# An antibody Fv against a Pseudomonas DUF2591 protein

The starting design is an antibody Fv set against a DUF2591 domain-containing protein from Pseudomonas.

Target: MTDLIEVKTADLAGEALNWAVAVVAHGKVYVYPDGGLCPPEGTVSMNDDDGTLWVNSGGFHPKDQWAPSTNWAQGGPLFDEHWPTFSFAEGLVRAEVIVASGQMFSAIGPDYLVAACRAIVAARHGEPINVPKELTP

Starting design: VH: EVQLVQSGGDLVQPGGSLRLSCAVSGFTRSSPSMTWVRQAPGRGLEWVSLIDLLGETYYADSVKGRFTISRDNSKNTLYLQMNSLRVEDTAVYYCARNVYNPRTEEKESYWGQGTLVTVSS VL: DIQMTQSPSALSASVGDRVTITCQASQDIISFRNWYQQKPGKAPKLLIYDISKLQTGVPSRFSGGGSGTDFTFTISSLQPEDIATYYCHQNGYLPWTFGQGTKVELK

In silico complex, binder last:
């Protein structure tokens, strides 16, 4: 049994935040190689040996590490899907996502990607989110 | 040194139950993915069950509903609970673990010594 | 389910001979193809993984190859310690499946 712990979206950072974004984007994170299924291309898997996150390549071994909170090529498309708005407060970036009900979800971070990823997770998954303990500091 | 040490094999009657154990040492990860593979006497290898890193479980159709894979991470031990045993479940049962490093593309495979389960009336 | 059809089921060869075993999958499984060696009373031992990669400590006389649905296992020069049953295996799709085995014996 892998230990999952509850984390508030405001506290998500690094690999825990990247995990949470994958859950929002794909519904789950797979296990590779021994996760029981050949993971669908473009989804995310956790490596069974060291817990690192990778973009699945269908019938091939994964080659690209998953890091939307730091990699603009992976995180940037989320802006087109979720339409975060940004402002600055106290030297930090604030991101806001408004869902169909009109409810607003906001988060802060040191940059656009972290703030946006946190706000998107809060808006689309909610509080709290379960993440593997080993991905937390 | 990685070791997978198995126990729990026995002779049981059809309809009976048995729990196999696989004690694991030498890995740093406390909740690794693990699998059970069986081999009937004089026959080939058959996959039985898998529990993955995240705790999802999978079963061959021939054992679904009768067998349960589990692990106790505090004891580093994998279990296979076998209920409603049938003569065709007679086999040597192996526990195994595969490890893959995506940076080096290297794989390792570790197997227990095997334990015999005999189901006969 | 993916069927793994292995041939031949048995073979006899002399020390020093080249031995080739073939395996056909019922559908394309791309890279998740492995070969195991099993000696009587022992657990299977992984020799070749992911089509052609040698497991650590496996002698270079063992090799693998193939593409699509067909893949092969070769011993370039048979040694007495290579007498065993060999299984092809796929671990890309559940249920994970093995070939029926090829028993390799000395002439």
């Amino acid at each position: 049994m892998t230990d999952l712990i509850e984390v508030k979206t405001a506290d998500l950072a690094g690999e825990a935040l990247n995990w949470a974004v994958a859950v929002v984007a794909h519904g789950k994170v797979y296990v590779y190689p021994d996760g029981g299924l050949c993971p669908p291309e473009g989804t995310v898997s956790m490596n069974d040996d060291d817990g690192t996150l990778w973009v699945n390549s269908g019938g091939f071994h994964p080659k690209d590490q998953w890091a939307p909170s730091t990699n603009w090529a992976q995180g940037g498309p989320l802006f087109d899907e979720h339409w975060p708005t940004f402002s600055f407060a106290e030297g930090l970036v604030r991101a806001e996502v408004i869902v169909a009900s009109g409810q607003m979800f906001s988060a802060i971070g040191p940059d656009y990607l972290v703030a946006a990823c946190r706000a998107i997770v809060a808006a689309r998954h909610g509080e709290p989110i379960n993440v593997p303990k080993e991905l937390t500091p | 040194e990685v070791q997978l040490v198995q126990s729990g094999g026995d002779l049981v009657q059809p309809g009976g139950s048995l729990r196999l154990s696989c004690a694991v040492s030498g890995f740093t990860r406390s909740s690794p993915s693990m699998t059970w593979v069986r081999q009937a006497p004089g026959r080939g290898l058959e996959w039985v069950s898998l529990i993955d890193l995240l705790g999802e479980t999978y079963y061959a159709d021939s054992v679904k509903g009768r067998f349960t894979i589990s692990r106790d991470n505090s004891k580093n031990t994998l279990y296979l609970q076998m209920n409603s045993l049938r003569v065709e479940d007679t086999a040597v049962y192996y526990c195994a673990r595969n490890v893959y490093n995506p940076r080096t593309e290297e794989k390792e495979s570790y197997w227990g010594q095997g334990t015999l389960v005999t189901v006969s009336s | 389910d993916i069927q793994m059809t292995q041939s031949p089921s048995a073979l006899s060869a002399s020390v020093g001979d080249r031995v080739t075993i073939t395996c056909q999958a019922s559908q394309d499984i791309i890279s998740f193809r492995n070969w195991y060696q099993q000696k009587p009373g022992k657990a299977p031992k992984l020799l070749i993984y992911d089509i052609s990669k040698l497991q650590t400590g496996v002698p270079s006389r063992f090799s693998g190859g193939g593409s699509g649905t067909d893949f092969t296992f070769t011993i370039s020069s048979l040694q007495p310690e290579d007498i065993a049953t060999y299984y092809c295996h796929q671990n890309g799709y559940l249920p994970w499946t093995f070939g029926q085995g090829t028993k390799v014996e000395l002439k």

Numbering is sequential along each chain. Binder residues are marked HC (heavy chain) or LC (light chain), and unmarked residues belong to the target.

HC Arg29, Ser33 and Arg97 gather around the acidic pair Asp48 and Asp49. In CDR-H2, HC Leu53 and Leu54 cover a hydrophobic patch formed by Trp19, Val31 and Met46. CDR-H3 reaches Tyr32, Asn47 and Trp54, while the light chain lies along Asp34 to Cys38 and Gly59 to His61.

Every structure and outcome here comes from computer prediction, with nothing measured in an assay. Each design is compared with the template, the best design up to that point.

## The His61 loop and the heavy-chain core

The first design is HC p.Tyr100Glu + LC p.Ile30Lys. HC Tyr100 rests against Tyr32, Pro33 and His61, and LC Ile30 against Gly59 and Phe60. Predicted binding is improved, and this becomes the template. The glutamate gives up Tyr32 but hydrogen-bonds to His61, while the lysine keeps the isoleucine's contacts. Either the new bond or the lysine's charge near an acidic target could be responsible.

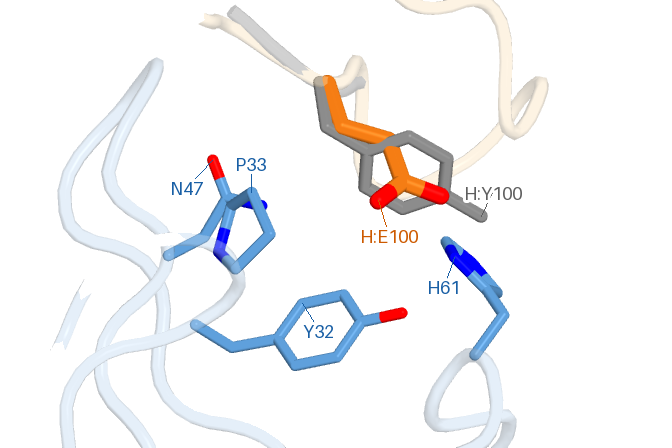
HC p.Tyr100Glu beside Tyr32, Pro33 and His61, with the old side chain gray, the new one orange and target residues blue. Dashes in these pictures mark polar contacts in a single prediction; only those that persist from model to model count as bonds in the text.

Next comes HC p.Ser33Tyr + HC p.Asp52Ile. The serine hydrogen-bonds to Asp48 and the Asp34 backbone, and the aspartate touches Val31. Predicted affinity falls sharply, and no reliable pose emerges. Both sites may need small polar residues, though either change could be the culprit.

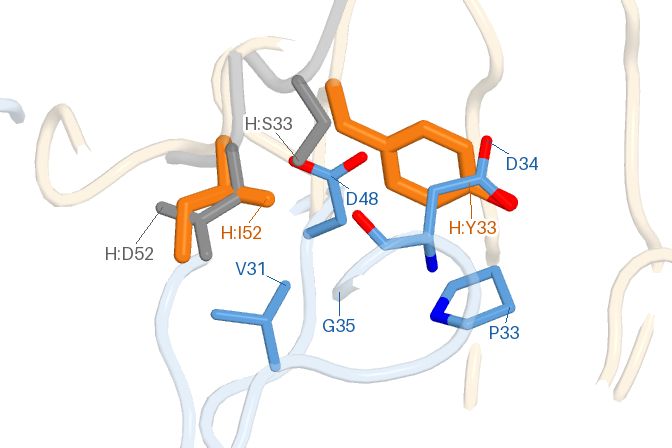
HC p.Ser33Tyr + HC p.Asp52Ile laid onto the template's pose near Val31, Asp34 and Asp48.

HC p.Asp52Asn + HC p.Glu100Tyr + LC p.Phe32Val alters the aspartate beside Val31, the glutamate bonded to His61, and a phenylalanine touching Tyr32, Cys38 and Gly59. The design is predicted to bind more tightly and becomes the template. HC Asn52 hydrogen-bonds to the Gly35 backbone, the restored tyrosine meets Tyr32, Pro33 and Pro62, and the valine touches Phe60. Elsewhere, HC Glu56 gains a salt bridge with Lys28. A neutral amide plausibly suits the neighborhood of Asp34 better than an acid, but the credit is shared.

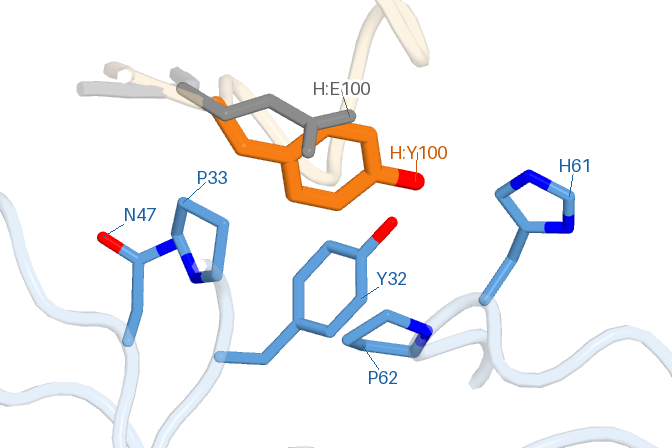
HC p.Glu100Tyr with Tyr32, Pro33, His61 and Pro62.

HC p.Arg29Tyr + HC p.Ser33Pro + HC p.Leu53Met involves the arginine that bonds to Glu134 and the Asp48 and Asp49 backbone, the serine bonded to Asp48, and the leucine against Val31 and Met46. Predicted binding is far weaker, with no trustworthy placement of the Fv. Tyrosine lacks the arginine's charge, and proline has neither a hydroxyl nor a backbone NH, so the hold on Asp48 probably suffers.

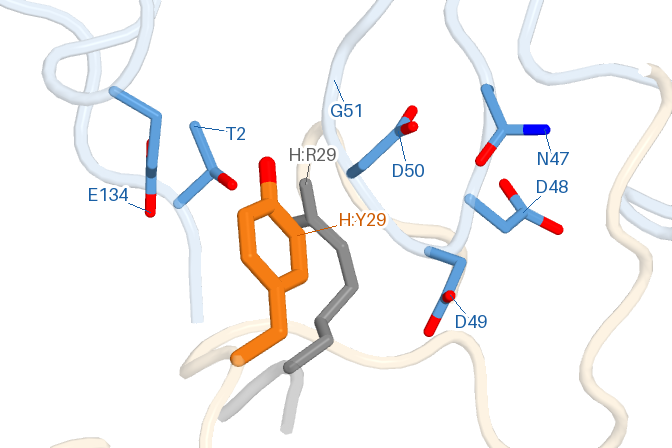
HC p.Arg29Tyr near Asp48, Asp49 and Glu134.

## Around CDR-H2

In HC p.Tyr58His + LC p.Ile51Thr, the old tyrosine lies against Gly36 and Leu37, and the isoleucine has no lasting target contact. Predicted affinity falls steeply. The histidine only grazes Gly35, the threonine stays off the target, and HC Arg29 loses Glu134. The smaller ring may cover Leu37 poorly, though an indirect effect on the light chain is also possible.

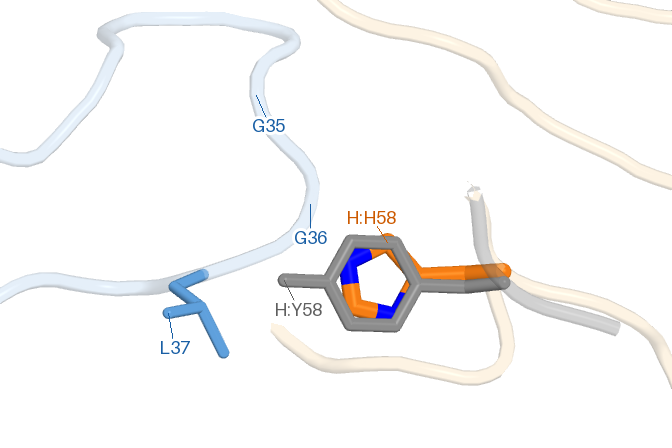
HC p.Tyr58His beside Gly35, Gly36 and Leu37.

HC p.Pro32Ser + HC p.Gly55Ala changes residues that just brush Asp48 and Met1, respectively. Predicted binding is essentially unchanged, and the template stays. The serine remains marginal, while the alanine settles against Met1 and Thr2. Extra contact with a probably mobile N-terminus seems to be worth little.

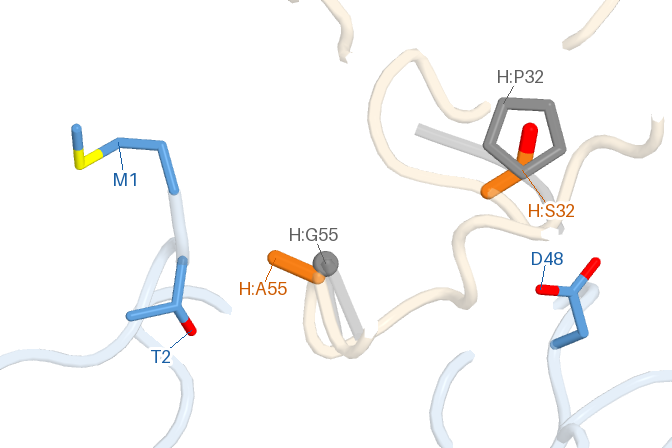
HC p.Pro32Ser + HC p.Gly55Ala with Met1, Thr2 and Asp48.

HC p.Glu56Tyr + LC p.Ser31Val replaces the glutamate paired with Lys28 and a serine hydrogen-bonded to the Gly59 backbone. It is predicted to bind much more weakly. The valine touches Phe60 and bonds to Gly59 through its own backbone, but the tyrosine finds no stable partner, and HC Asn52 lets go of Gly35. The missing salt bridge is a likely contributor.

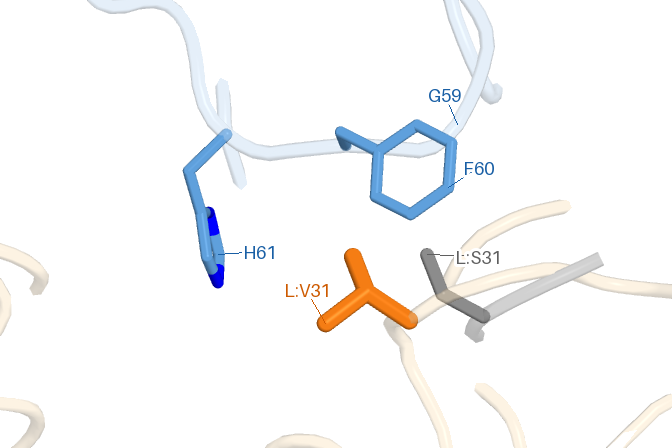
LC p.Ser31Val beside Gly59, Phe60 and His61.

HC p.Arg29Asn + HC p.Asn52Phe exchanges the arginine spanning Asp48, Asp49 and Glu134, and the asparagine bonded to Gly35. Predicted binding is greatly reduced, and the pose is too uncertain to read. Asparagine is probably too short to stand in for arginine, and a phenyl ring cannot donate the bond to Gly35.

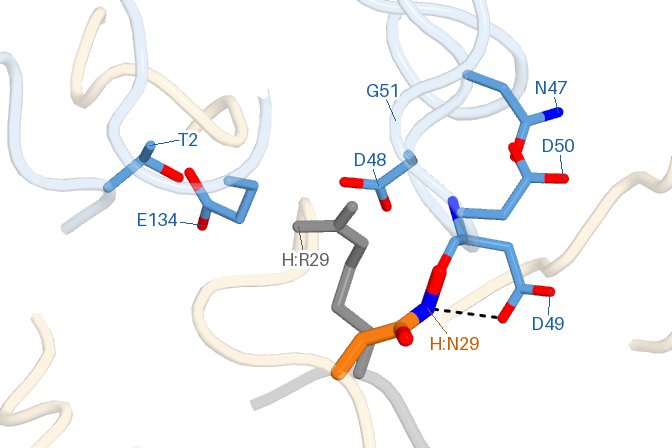
HC p.Arg29Asn near Asp48, Asp49 and Glu134.

HC p.Asn52Asp + HC p.Leu53Ile + HC p.Tyr100Trp alters the Gly35 partner, the leucine whose backbone bonds to Thr2, and the tyrosine over Tyr32 and Pro33. Predicted affinity falls a long way. The Gly35 and Thr2 bonds disappear, as does the Lys28 salt bridge, and the tryptophan trades Tyr32 and Pro33 for His61. The result fits a preference for asparagine at HC position 52 without isolating it.

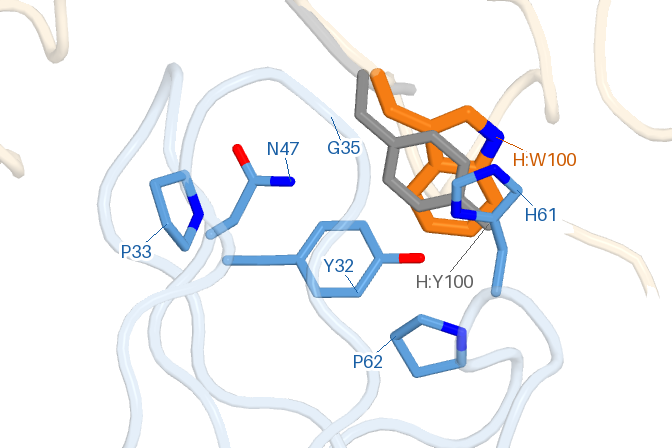
HC p.Tyr100Trp among Tyr32, Pro33, His61 and Pro62.

## CDR-L3 and its heavy-chain neighbors

With HC p.Ser31Thr + LC p.Leu94Arg, the outgoing residues touch Met1 and Gly36, respectively. Predicted binding is weaker. The arginine forms a salt bridge with Asp34, but the threonine leaves Met1, and hydrogen bonds from HC Arg29 to Asp48 and from HC Asn52 to Gly35 are lost. A long side chain by Gly36 may push neighboring contacts out of place.

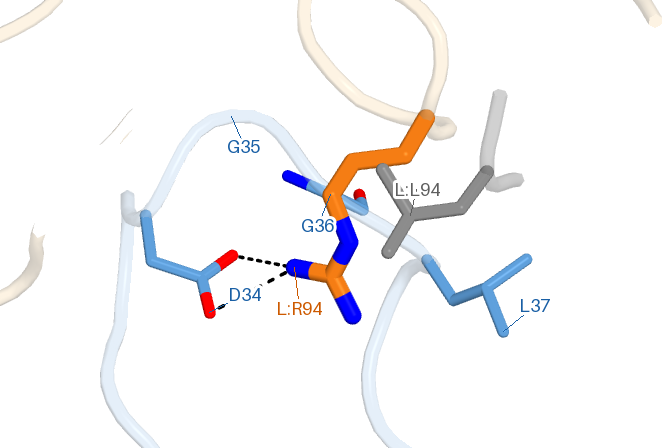
LC p.Leu94Arg along Asp34, Gly35, Gly36 and Leu37.

HC p.Leu53Ile + HC p.Arg103Glu + LC p.Tyr93Gly changes the leucine on Val31 and Met46, an arginine against Trp54, and a tyrosine against Cys38 and Phe60. The combination is predicted to diminish binding severely. The isoleucine and glutamate keep those nonpolar contacts, but the glycine merely skims Gly36, and HC Asn52 loses Gly35. Removing the ring and adding acid near an acidic target could both hurt. The isoleucine is also suspect, having appeared in another much weaker prediction.

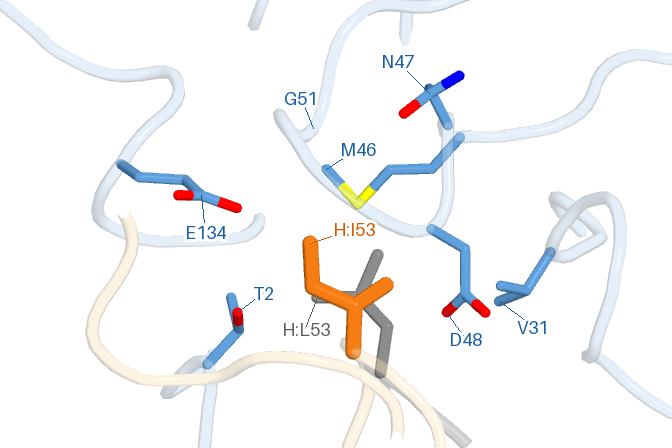
HC p.Leu53Ile with Thr2, Val31, Met46 and Asp48.

## The Asp48 and Asp49 loop

HC p.Arg29Phe + HC p.Pro102Ser swaps the arginine paired with Glu134 and a proline nestled against Asn47 and Trp54. Predicted binding is much weaker. The phenylalanine touches Asp48 through Gly51 and Glu134, but without the arginine's polar bonds. The serine hydrogen-bonds to Asn47, yet may loosen CDR-H3, where HC Asn98 loses its bond to Asp34.

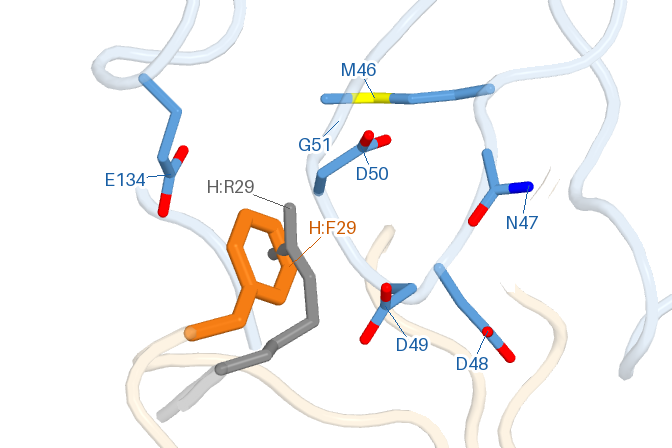
HC p.Arg29Phe beside Asp48, Asp49, Asp50 and Glu134.

HC p.Arg29Tyr + LC p.Gly92Ser changes the same arginine along with a glycine that grazes Cys38. Predicted affinity falls. The serine stays peripheral, and the tyrosine lies along Asp49 to Gly51 and Glu134 without bonding to them. Every replacement of HC Arg29 so far accompanies weaker predicted binding, which suggests this acidic corner needs a long, positive hydrogen-bond donor.

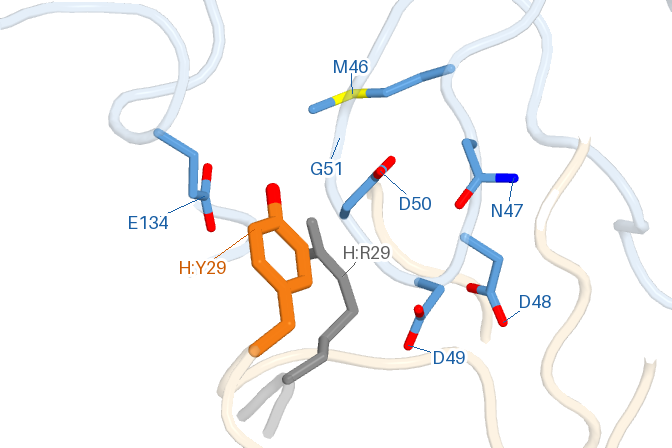
HC p.Arg29Tyr beside Asp49, Asp50, Gly51 and Glu134.

In HC p.Leu50Ser + HC p.Ile51Asp + HC p.Val99Arg, the old residues touch Asp34, brush Met1 and touch Asp49, respectively. Predicted binding is drastically reduced. The arginine makes a salt bridge with Asp49, and the serine bonds to Gly35 while HC Asn52 loses it. The aspartate hardly reaches the target. Isoleucine at this position usually faces into the antibody's core, so a charge there may distort CDR-H2.

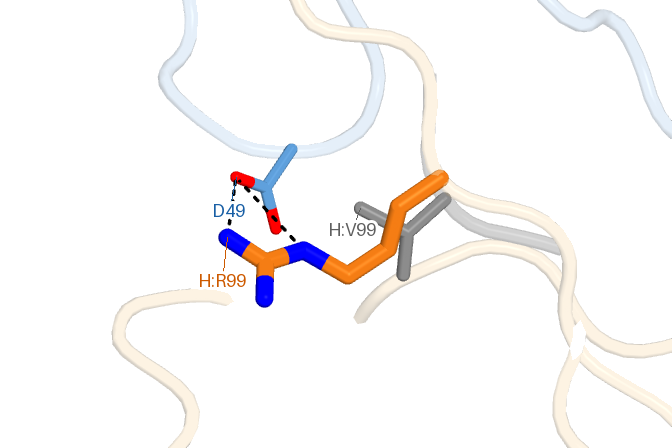
HC p.Val99Arg next to Asp49.

## The Trp19 patch and the rim

HC p.Pro32Gly + HC p.Leu54Gly removes a proline at the edge of Asp48 and the leucine covering Trp19 and Val31. Predicted affinity falls heavily, leaving no dependable pose. Because serine is tolerated at HC position 32, uncovering the hydrophobic patch is the likelier cause, although the glycines could also make both loops too flexible.

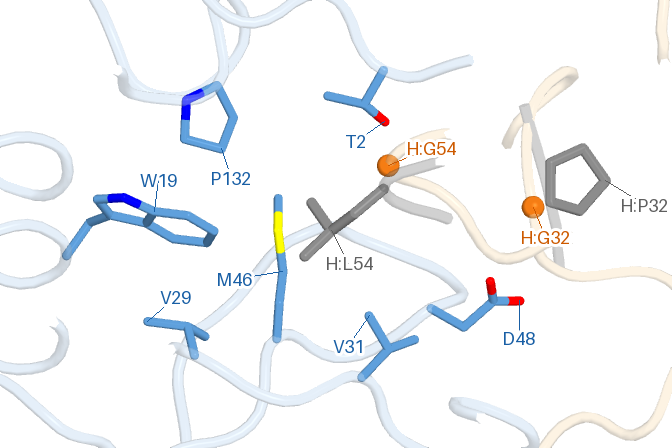
HC p.Pro32Gly + HC p.Leu54Gly laid onto the template's pose near Trp19, Val31 and Asp48.

HC p.Gly55Asp + LC p.Val32His alters the glycine near Met1 and the valine against Phe60. Predicted binding is about the same, so the template is kept. The aspartate touches Met1 and the histidine hydrogen-bonds to the Gly59 backbone, while some CDR-H3 contacts fade. Both positions appear fairly permissive.

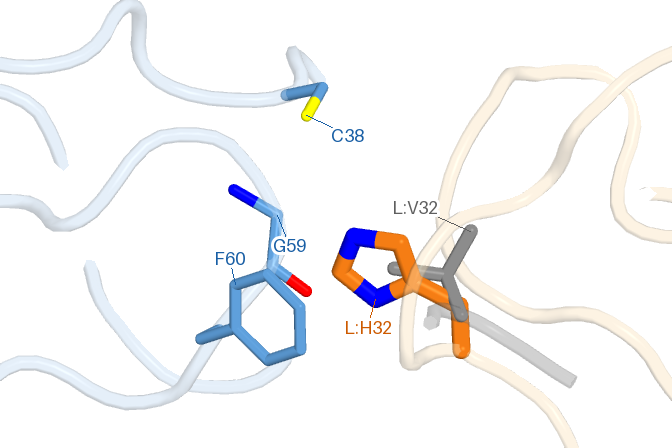
LC p.Val32His with Cys38, Gly59 and Phe60.

HC p.Glu108Lys + LC p.Leu94Gly changes a glutamate with no persistent target contact and the leucine against Gly36. Predicted binding is stronger, and both changes are carried forward. The lysine stays off the target, and the glycine only brushes Gly36 to Cys38, so direct contacts explain little. The charge reversal may attract the acidic target from a distance. Glycine may also relieve crowding, which would fit the earlier result with arginine there.

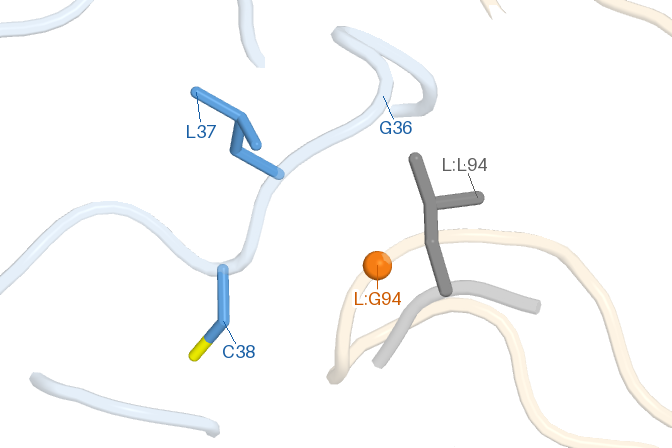
LC p.Leu94Gly beside Gly36, Leu37 and Cys38, with the old binder laid onto the new pose.

## The whole interface

That last template is the best overall, with a confidently modelled interface and far stronger predicted binding than the start. It carries HC p.Asp52Asn + HC p.Glu108Lys + LC p.Ile30Lys + LC p.Phe32Val + LC p.Leu94Gly.

Final design: VH: EVQLVQSGGDLVQPGGSLRLSCAVSGFTRSSPSMTWVRQAPGRGLEWVSLINLLGETYYADSVKGRFTISRDNSKNTLYLQMNSLRVEDTAVYYCARNVYNPRTEEKKSYWGQGTLVTVSS VL: DIQMTQSPSALSASVGDRVTITCQASQDIKSVRNWYQQKPGKAPKLLIYDISKLQTGVPSRFSGGGSGTDFTFTISSLQPEDIATYYCHQNGYGPWTFGQGTKVELK

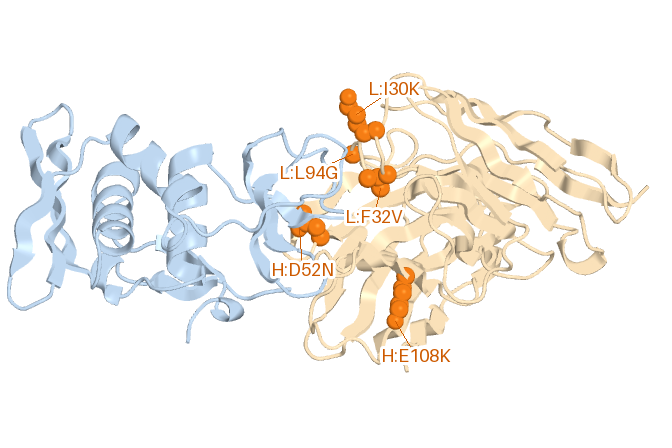
The final complex, with the target pale blue, the binder pale orange and side chains that differ from the start as orange spheres.

Since changes always come in groups, preferences at single positions remain inferences. Around Asp48, Asp49 and Glu134, the predictions favor arginine at HC position 29, supported by a small polar HC Ser33 and the untested HC Arg97. They favor leucines at HC positions 53 and 54 over the hydrophobic patch, an amide at HC position 52 for the Gly35 backbone, and an acid at HC position 56 for Lys28. HC Tyr58, HC Tyr100 and LC Tyr93 appear to suit the surrounding loops, although HC position 100 also accepts glutamate.

At the rim, the predictions lean toward added positive charge and a small residue at LC position 94, while HC position 55 and LC position 32 allow variety. They argue against bulky hydrophobic residues at HC positions 33 and 52, neutral replacements for HC Arg29, a charge at HC position 51, and new salt bridges gained at the expense of the existing hydrogen bonds to Gly35 and Asp48.